# Designing a minibinder against CheW

The target is the chemotaxis protein CheW from Pseudorhodoferax sp. Leaf274, and the binder is a 64-residue miniprotein.

Target sequence: MTFRLGAVEYAIGILDVQEIRGYVAPTSIPAMPDHMKGVLNLRGTIVPVIDLRLLFGMQAGLDQTTVTVVLHLQDRVVAVVVDAVSDVVELEQLQVQPAPHLGDGLLADNVRGVLTLGPADQPRTVLLIDIARLLAALRAGTSPAVQ

Starting binder: MRKYIFKEFKVEYDEDNDEYYIKLKYYNVDTGRYYVVSAYTTPEFFFKYLRLFKKIIRILLKKQ

Predicted structure:
């Protein structure tokens, strides 16, 4: 599944995606980083909500395309906020390019590769990320350049 | 290699909230587990999400 944060498109494994819904303001938790938006009650389960736009130092506006994507990762359920869900693509039929060195930081360390999608005259670049590893690193209290 | 078995595809409309619910249930042979992916969407974005779910189903049913 692909999604957008600002002008950049990202991909995660569709098997990790449990639910997609329009943004609803989570219950905020005091003294948390800005990207930790709070929690949602999803049918009796309390799920932490992370705004990926804020996590990566981007603008976090709200509009009709803003969505919450609920992820079921190996040992937990986490929700992430993104600007839009874009597409579903089959990786087996795509050539995954090695990621260039993107510097240091949480995002750069978790880019697994680069995809090129769309028609040859209007290609779009998609960053394949390891969302499980990225969120695990975040839980350890690591933030890009702020820790 | 992973094998997936389609189990259920459901679309419901909630008139009170003007909202569609899309549900796909499948079985993963490698893990031996059932999985569900779902979406809640307004009518404006319903056909976008329907196309996304059709692509997911195509991937699950591909020949391998």
């Amino acid at each position: 599944m692909t999604f957008r944060l600002g002008a950049v498109e990202y991909a995660i494994g569709i098997l990790d995606v449990q639910e997609i819904r329009g943004y609803v303001a989570p219950t905020s938790i005091p003294a948390m980083p800005d990207h930790m938006k709070g929690v949602l009650n999803l049918r009796g389960t309390i799920v932490p909500v992370i705004d990926l736009r804020l996590l990566f130092g981007m603008q976090a506006g709200l509009d009709q395309t803003t969505v919450t994507v609920v992820l079921h990762l190996q040992d937990r359920v986490v929700a992430v906020v993104v600007d839009a869900v874009s597409d579903v693509v089959e990786l087996e039929q795509l050539q995954v390019q090695p990621a260039p060195h993107l510097g240091d930081g949480l995002l750069a360390d978790n880019v697994r590769g680069v995809l090129t999608l769309g028609p040859a005259d209007q290609p779009r670049t998609v960053l394949l990320i390891d969302i499980a590893r990225l969120l695990a690193a975040l839980r350890a209290g690591t933030s890009p350049a702020v820790q | 290699m992973r094998k997936y078995i389609f189990k259920e595809f459901k679309v419901e409309y909630d008139e009170d909230n003007d909202e569609y619910y899309i549900k796909l249930k499948y079985y993963n042979v490698d893990t031996g587990r059932y999985y569900v992916v779902s979406a809640y969407t307004t009518p404006e974005f319903f056909f976008k999400y329907l196309r996304l779910f059709k692509k997911i189903i195509r991937i699950l049913l591909k020949k391998q």

The site includes target strand residues Val17 to Gly22 and Val85 to Asp87, with Ile14, Leu15, Gln64, Thr65 and Val88 to Glu90 nearby. The binder meets it mainly through its third strand and its helix. All structures here are computer models, and the binding effects are predicted from them rather than measured.

## Round 1: A39F

A39F, in the binder's third strand, is predicted to impair binding and is dropped. Ala39 only grazes target Ile20, whereas Phe39 lies against target Gln18 in a shifted pose. Binder Ser38 loses its backbone hydrogen bonds to target Gln18 and Ile20, and binder Tyr26 leaves target Leu15. Binder Glu19 gains salt bridges to target Arg21 and Arg43 but also approaches the like-charged target Glu19. The ring probably disrupts the strand pairing.

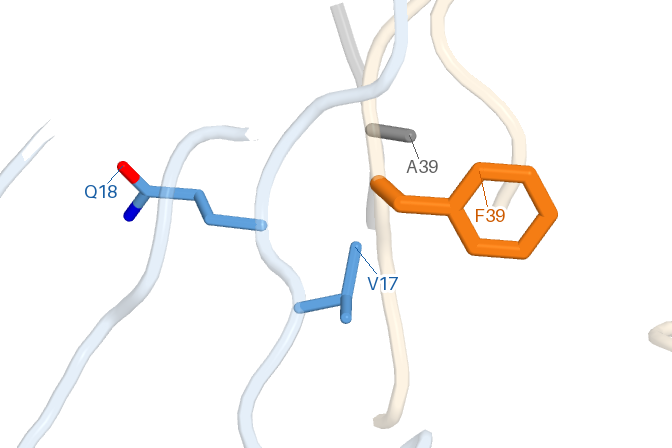
A39F near target Val17 and Gln18, with the old binder laid onto the new pose; in the close-ups, the old side chain is gray, the new one orange and target residues blue. These views use one predicted model apiece and draw its polar contacts as dashes; only those that persist from model to model count as bonds in the text.

## Round 2: L52Q

L52Q is computed to be strongly unfavorable and is discarded. In the binder's helix, Leu52 rests against target Asp87 and Val88. With glutamine, the complex cannot be modelled with confidence, so the new contacts are unknown. A polar amide may be a poor replacement for hydrocarbon beside Val88.

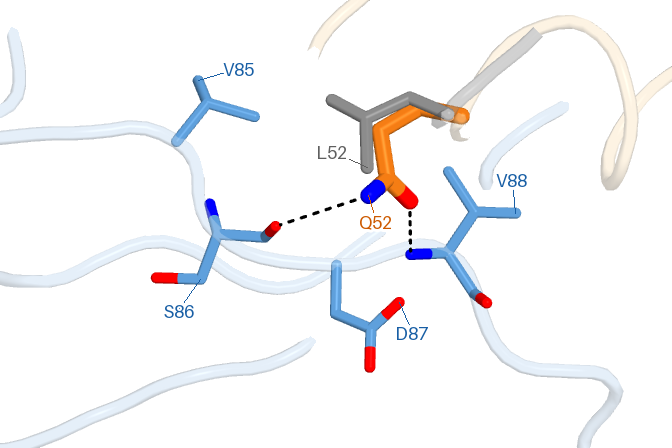
L52Q with target Val85, Ser86, Asp87 and Val88.

## Round 3: V36L

Binding is predicted to suffer with V36L, so the third strand keeps its valine. Both side chains merely brush target Val17 and Gln18, and the contacts do not explain the result. Leucine does lack the beta branching that suits a strand, which could matter here.

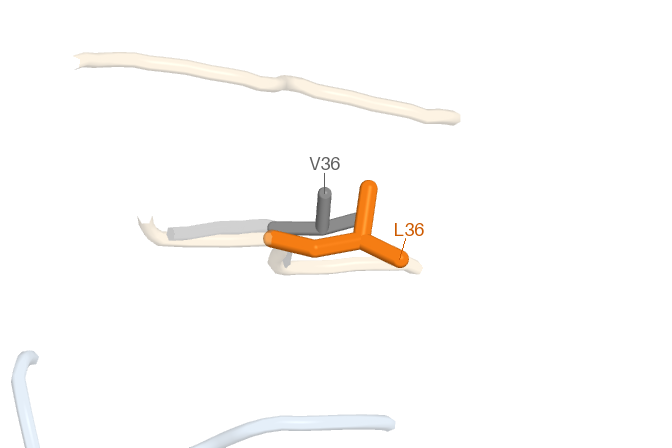
V36L, with no target residue close enough to draw.

## Round 4: Y40F

Y40F leaves predicted binding about the same and is not adopted. Either ring on the binder's third strand lies against target Glu19 and Arg21, and the backbone hydrogen bond to target Ile20 remains. The hydroxyl appears dispensable.

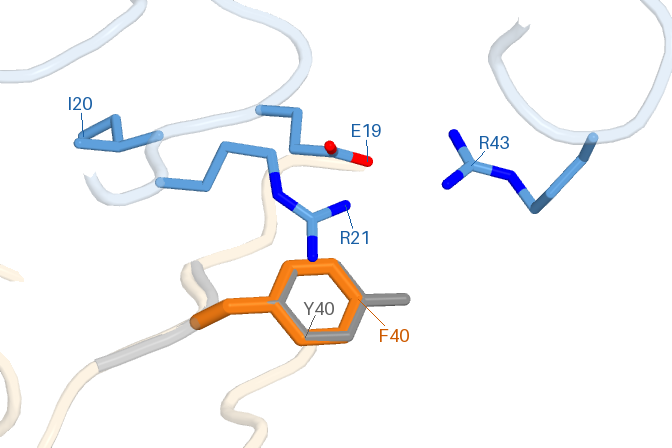
Y40F with target Glu19, Ile20, Arg21 and Arg43.

## Round 5: V37I

V37I is predicted to improve binding and becomes part of the best design so far. On the third strand, Val37 contacts target Val17, while Ile37 reaches target Ile14 in this model. Isoleucine adds a carbon and keeps the beta branch, so it plausibly fills this hydrophobic patch better without disturbing the strand.

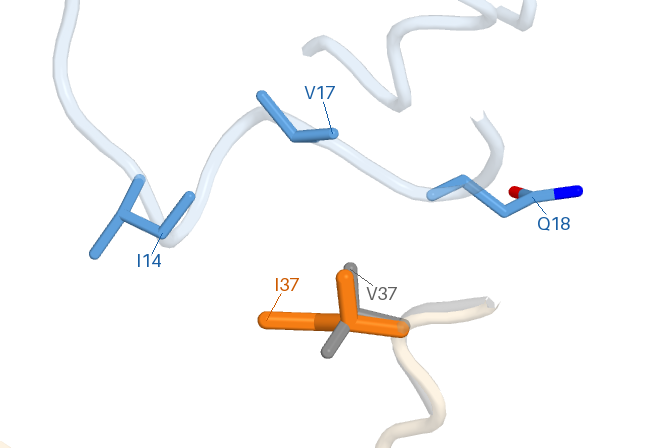
V37I with target Ile14, Val17 and Gln18.

## Round 6: Y26F

Added to V37I, Y26F is computed to be favorable and is carried forward. Tyr26, on the binder's second strand, touches target Leu15, but Phe26 has no consistent contact with the target. Instead, binder Tyr35 now sits against Leu15 and hydrogen bonds to the backbone of target Ile14 and Val17. The benefit seems indirect: removing the hydroxyl may let Tyr35 settle into place.

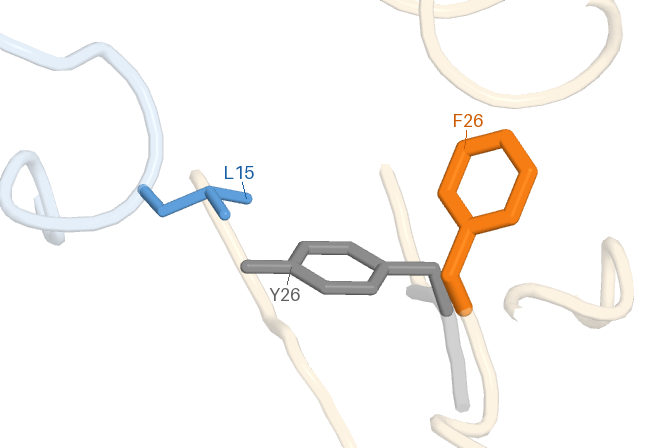
Y26F beside target Leu15.

## Round 7: V36T

V36T is computed to be neutral against the best design so far, now V37I/Y26F, and is set aside. Like valine, threonine hardly reaches target Val17 and Gln18. It is polar but beta-branched, so together with the leucine result it suggests that shape matters more than hydrophobicity at this strand position.

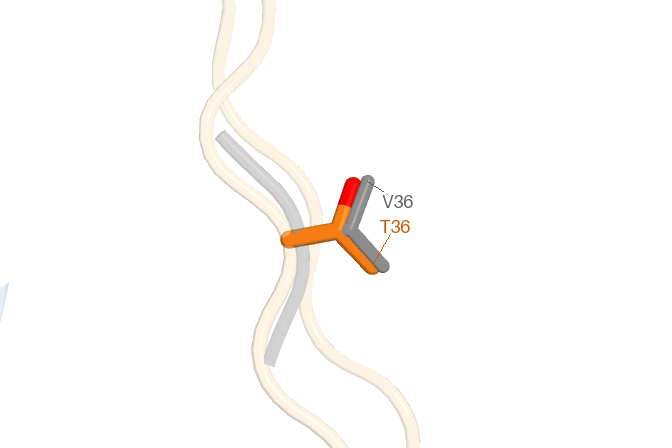
V36T, with no target residue near enough to show.

## Round 8: Y34F

Predicted binding is essentially unchanged by Y34F, and Tyr34 stays. Neither ring at this third-strand position contacts the target consistently, so the hydroxyl has no evident interface role.

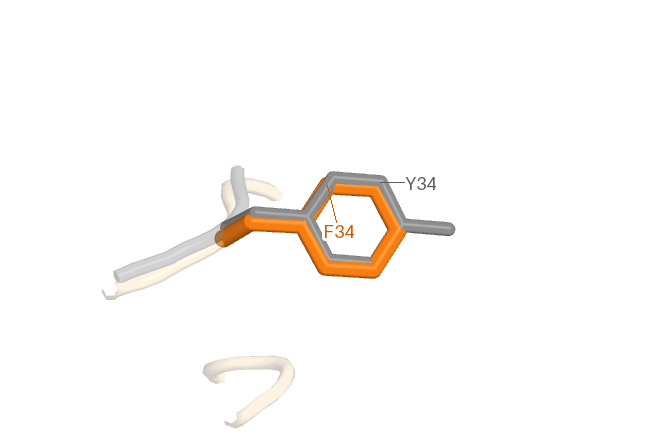
Y34F, with no target residue in drawing range.

## Round 9: S38T

S38T makes no clear difference to predicted binding and is not kept. Both residues pair the binder's third strand with target Gln18 and Ile20 through backbone hydrogen bonds. These use main-chain atoms, which probably explains why an extra methyl matters little.

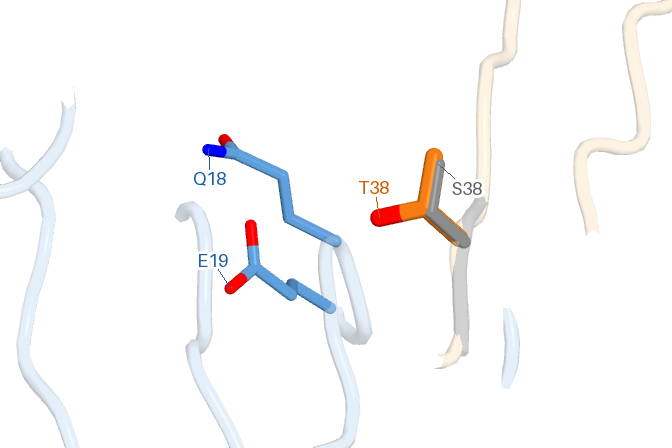
S38T with target Gln18 and Glu19.

## Round 10: N17E

With N17E, computed binding stays level, so Asn17 remains. This binder loop position has no regular target contact before or after, and the new negative charge finds no partner across the interface.

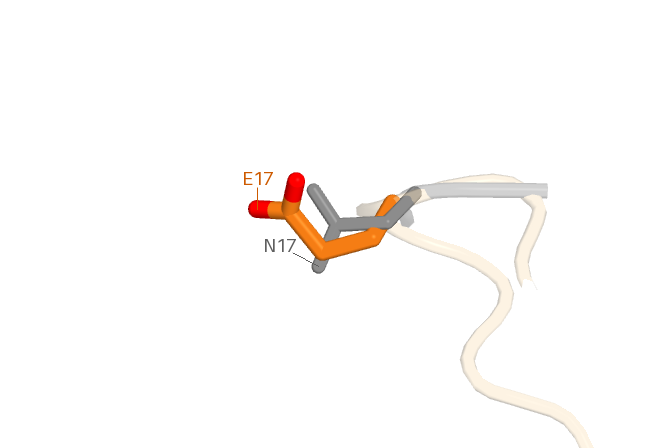
N17E, with no target residue close enough to include.

## Round 11: E44N

E44N is predicted to have little effect and is passed over. In the binder's helix, both Glu44 and Asn44 only skim target Gln64. The charge apparently contributes little there.

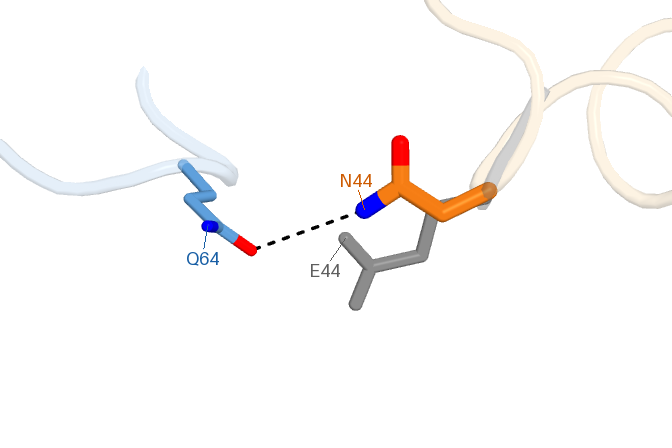
E44N near target Gln64.

## Round 12: L52I

L52I is computed to be about neutral, and leucine is retained. Ile52 keeps the helix's contacts with target Asp87 and Val88. Set beside the glutamine result, this suggests that the position needs a nonpolar side chain but accepts either branching pattern.

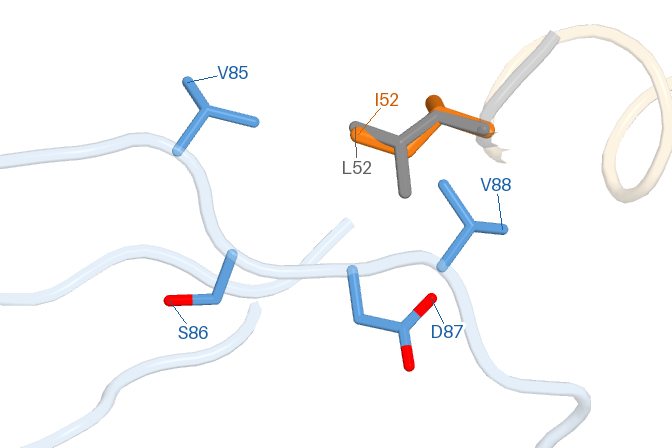
L52I with target Val85, Ser86, Asp87 and Val88.

## Round 13: E44P

Predicted binding holds steady with E44P, which is not adopted. The faint contact with target Gln64 disappears, while binder Lys62 gains packing against target Glu90. Proline often disrupts helices, but may be tolerated here because the position lies near the helix's start.

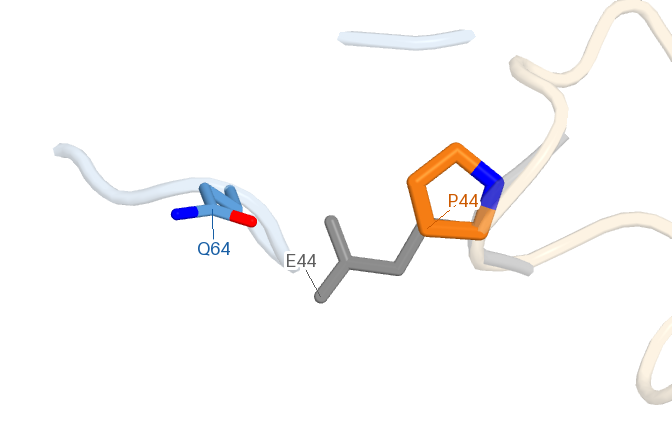
E44P near target Gln64.

## Round 14: F45Y

F45Y neither improves nor impairs predicted binding appreciably, so Phe45 stays in the helix. Both rings lie against target Gln64 and Thr65, and the hydroxyl adds no hydrogen bond to the target. A distant salt bridge between binder Lys63 and target Glu92 is lost without evident cost.

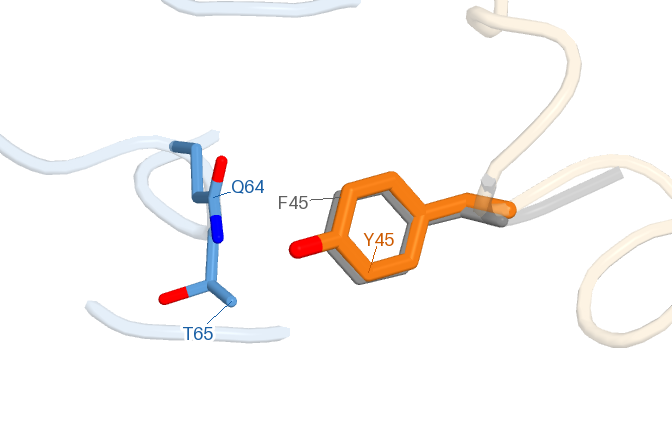
F45Y with target Gln64 and Thr65.

## Round 15: I37Y

I37Y is predicted to impair binding severely and is rejected. In the best design so far, Ile37 contacts target Val17. Tyr37 touches both Val17 and Ile14 and hydrogen bonds to the Ile14 backbone, and binder Leu60 also gains contact with Ile14.

However, binder Tyr35 loses its hydrogen bonds to the backbone of those same target residues, and binder Ile56 loses contact with Ile14. The patch seems to have room for isoleucine, whereas a ring displaces useful neighbors. A substitution can gain contacts of its own and still harm the modelled interface.

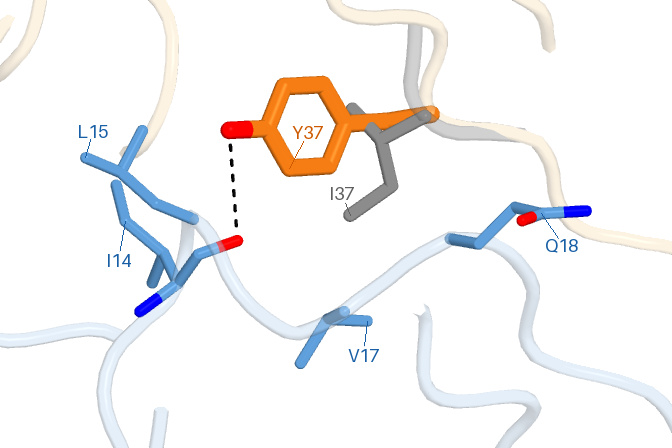
I37Y with target Ile14, Leu15, Val17 and Gln18.

## Round 16: E44M

E44M is computed to leave binding much as it is and is not carried forward. Methionine makes fuller contact with target Gln64 than glutamate does, to no clear benefit. With asparagine and proline also neutral, this helix position looks peripheral.

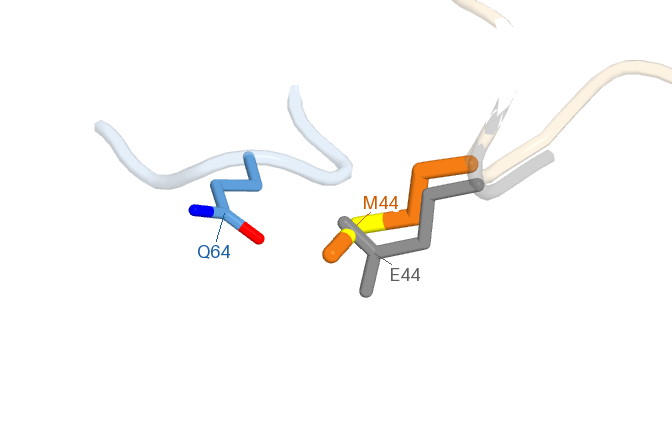
E44M beside target Gln64.

## Round 17: I56V

Shortening a helix side chain with I56V has no notable predicted effect, and Ile56 remains. Valine still reaches target Ile14 and Val88, which appears sufficient. The salt bridge from binder Lys63 to target Glu92 again disappears without a clear penalty.

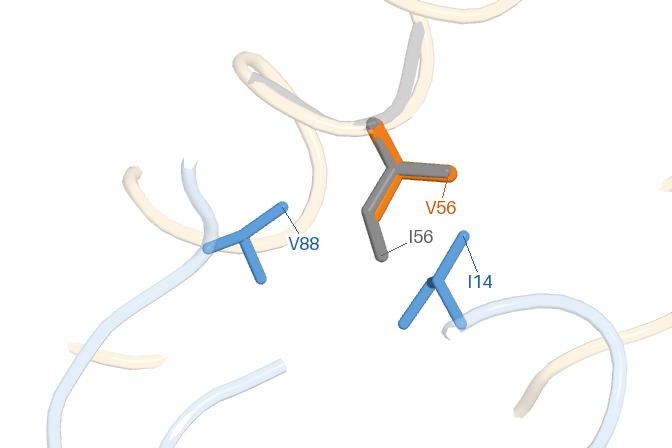
I56V with target Ile14 and Val88.

## Round 18: Y49H

Y49H is computed to be unfavorable and is dropped. From the binder's helix, Tyr49 covers target Ile20 and Val85, whereas His49 only grazes Ile20. The smaller, more polar ring probably leaves this hydrophobic surface poorly covered.

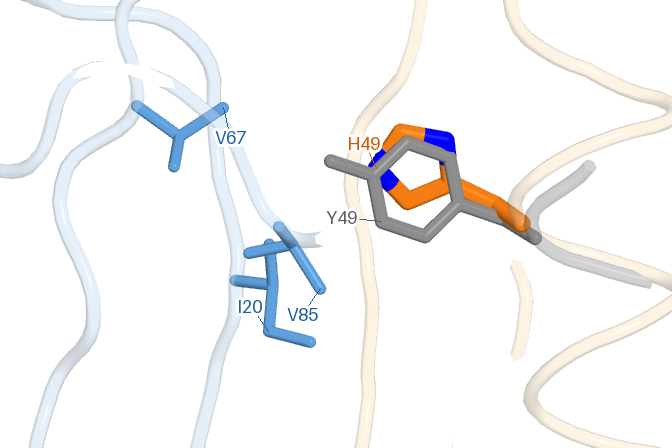
Y49H with target Ile20, Val67 and Val85.

## The resulting design

The best design overall is Y26F/V37I. It is predicted to bind far better than the starting binder, and its interface is modelled with confidence.

Final sequence: MRKYIFKEFKVEYDEDNDEYYIKLKFYNVDTGRYYVISAYTTPEFFFKYLRLFKKIIRILLKKQ

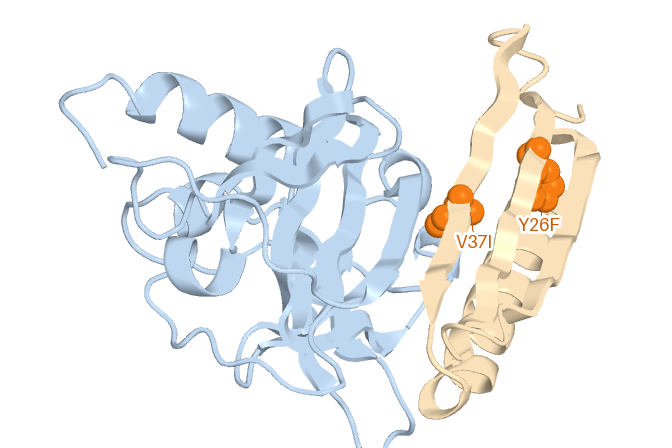
The whole final complex, with the target pale blue, the binder pale orange and the side chains changed by Y26F/V37I as orange spheres.

## What this target wants from a binder

The predictions favor a binder strand paired with the target's backbone, here through Ser38 and Tyr40 bonding to target Gln18 and Ile20. Along that strand they favor valine or threonine at 36 and small alanine at 39, while tolerating serine or threonine at 38 and either ring tested at 40. At target Ile14, Leu15 and Val17, they favor binder Ile37 plus Phe26, an arrangement in which binder Tyr35 bonds to the target's backbone.

On the helix, the models favor a large aromatic at 49 over target Ile20 and Val85. They accept leucine or isoleucine at 52, isoleucine or valine at 56, and phenylalanine or tyrosine at 45. Binder Lys55 and Lys62 form salt bridges with target Asp87 and Glu90, and Lys48 bonds to the backbone of target Val85, though none of these lysines is tested. Binder positions 17, 34 and 44 are indifferent to the substitutions tried.

The predictions argue most strongly against a polar amide at 52 and a bulky ring at 37, and also against phenylalanine at 39, leucine at 36 and histidine at 49.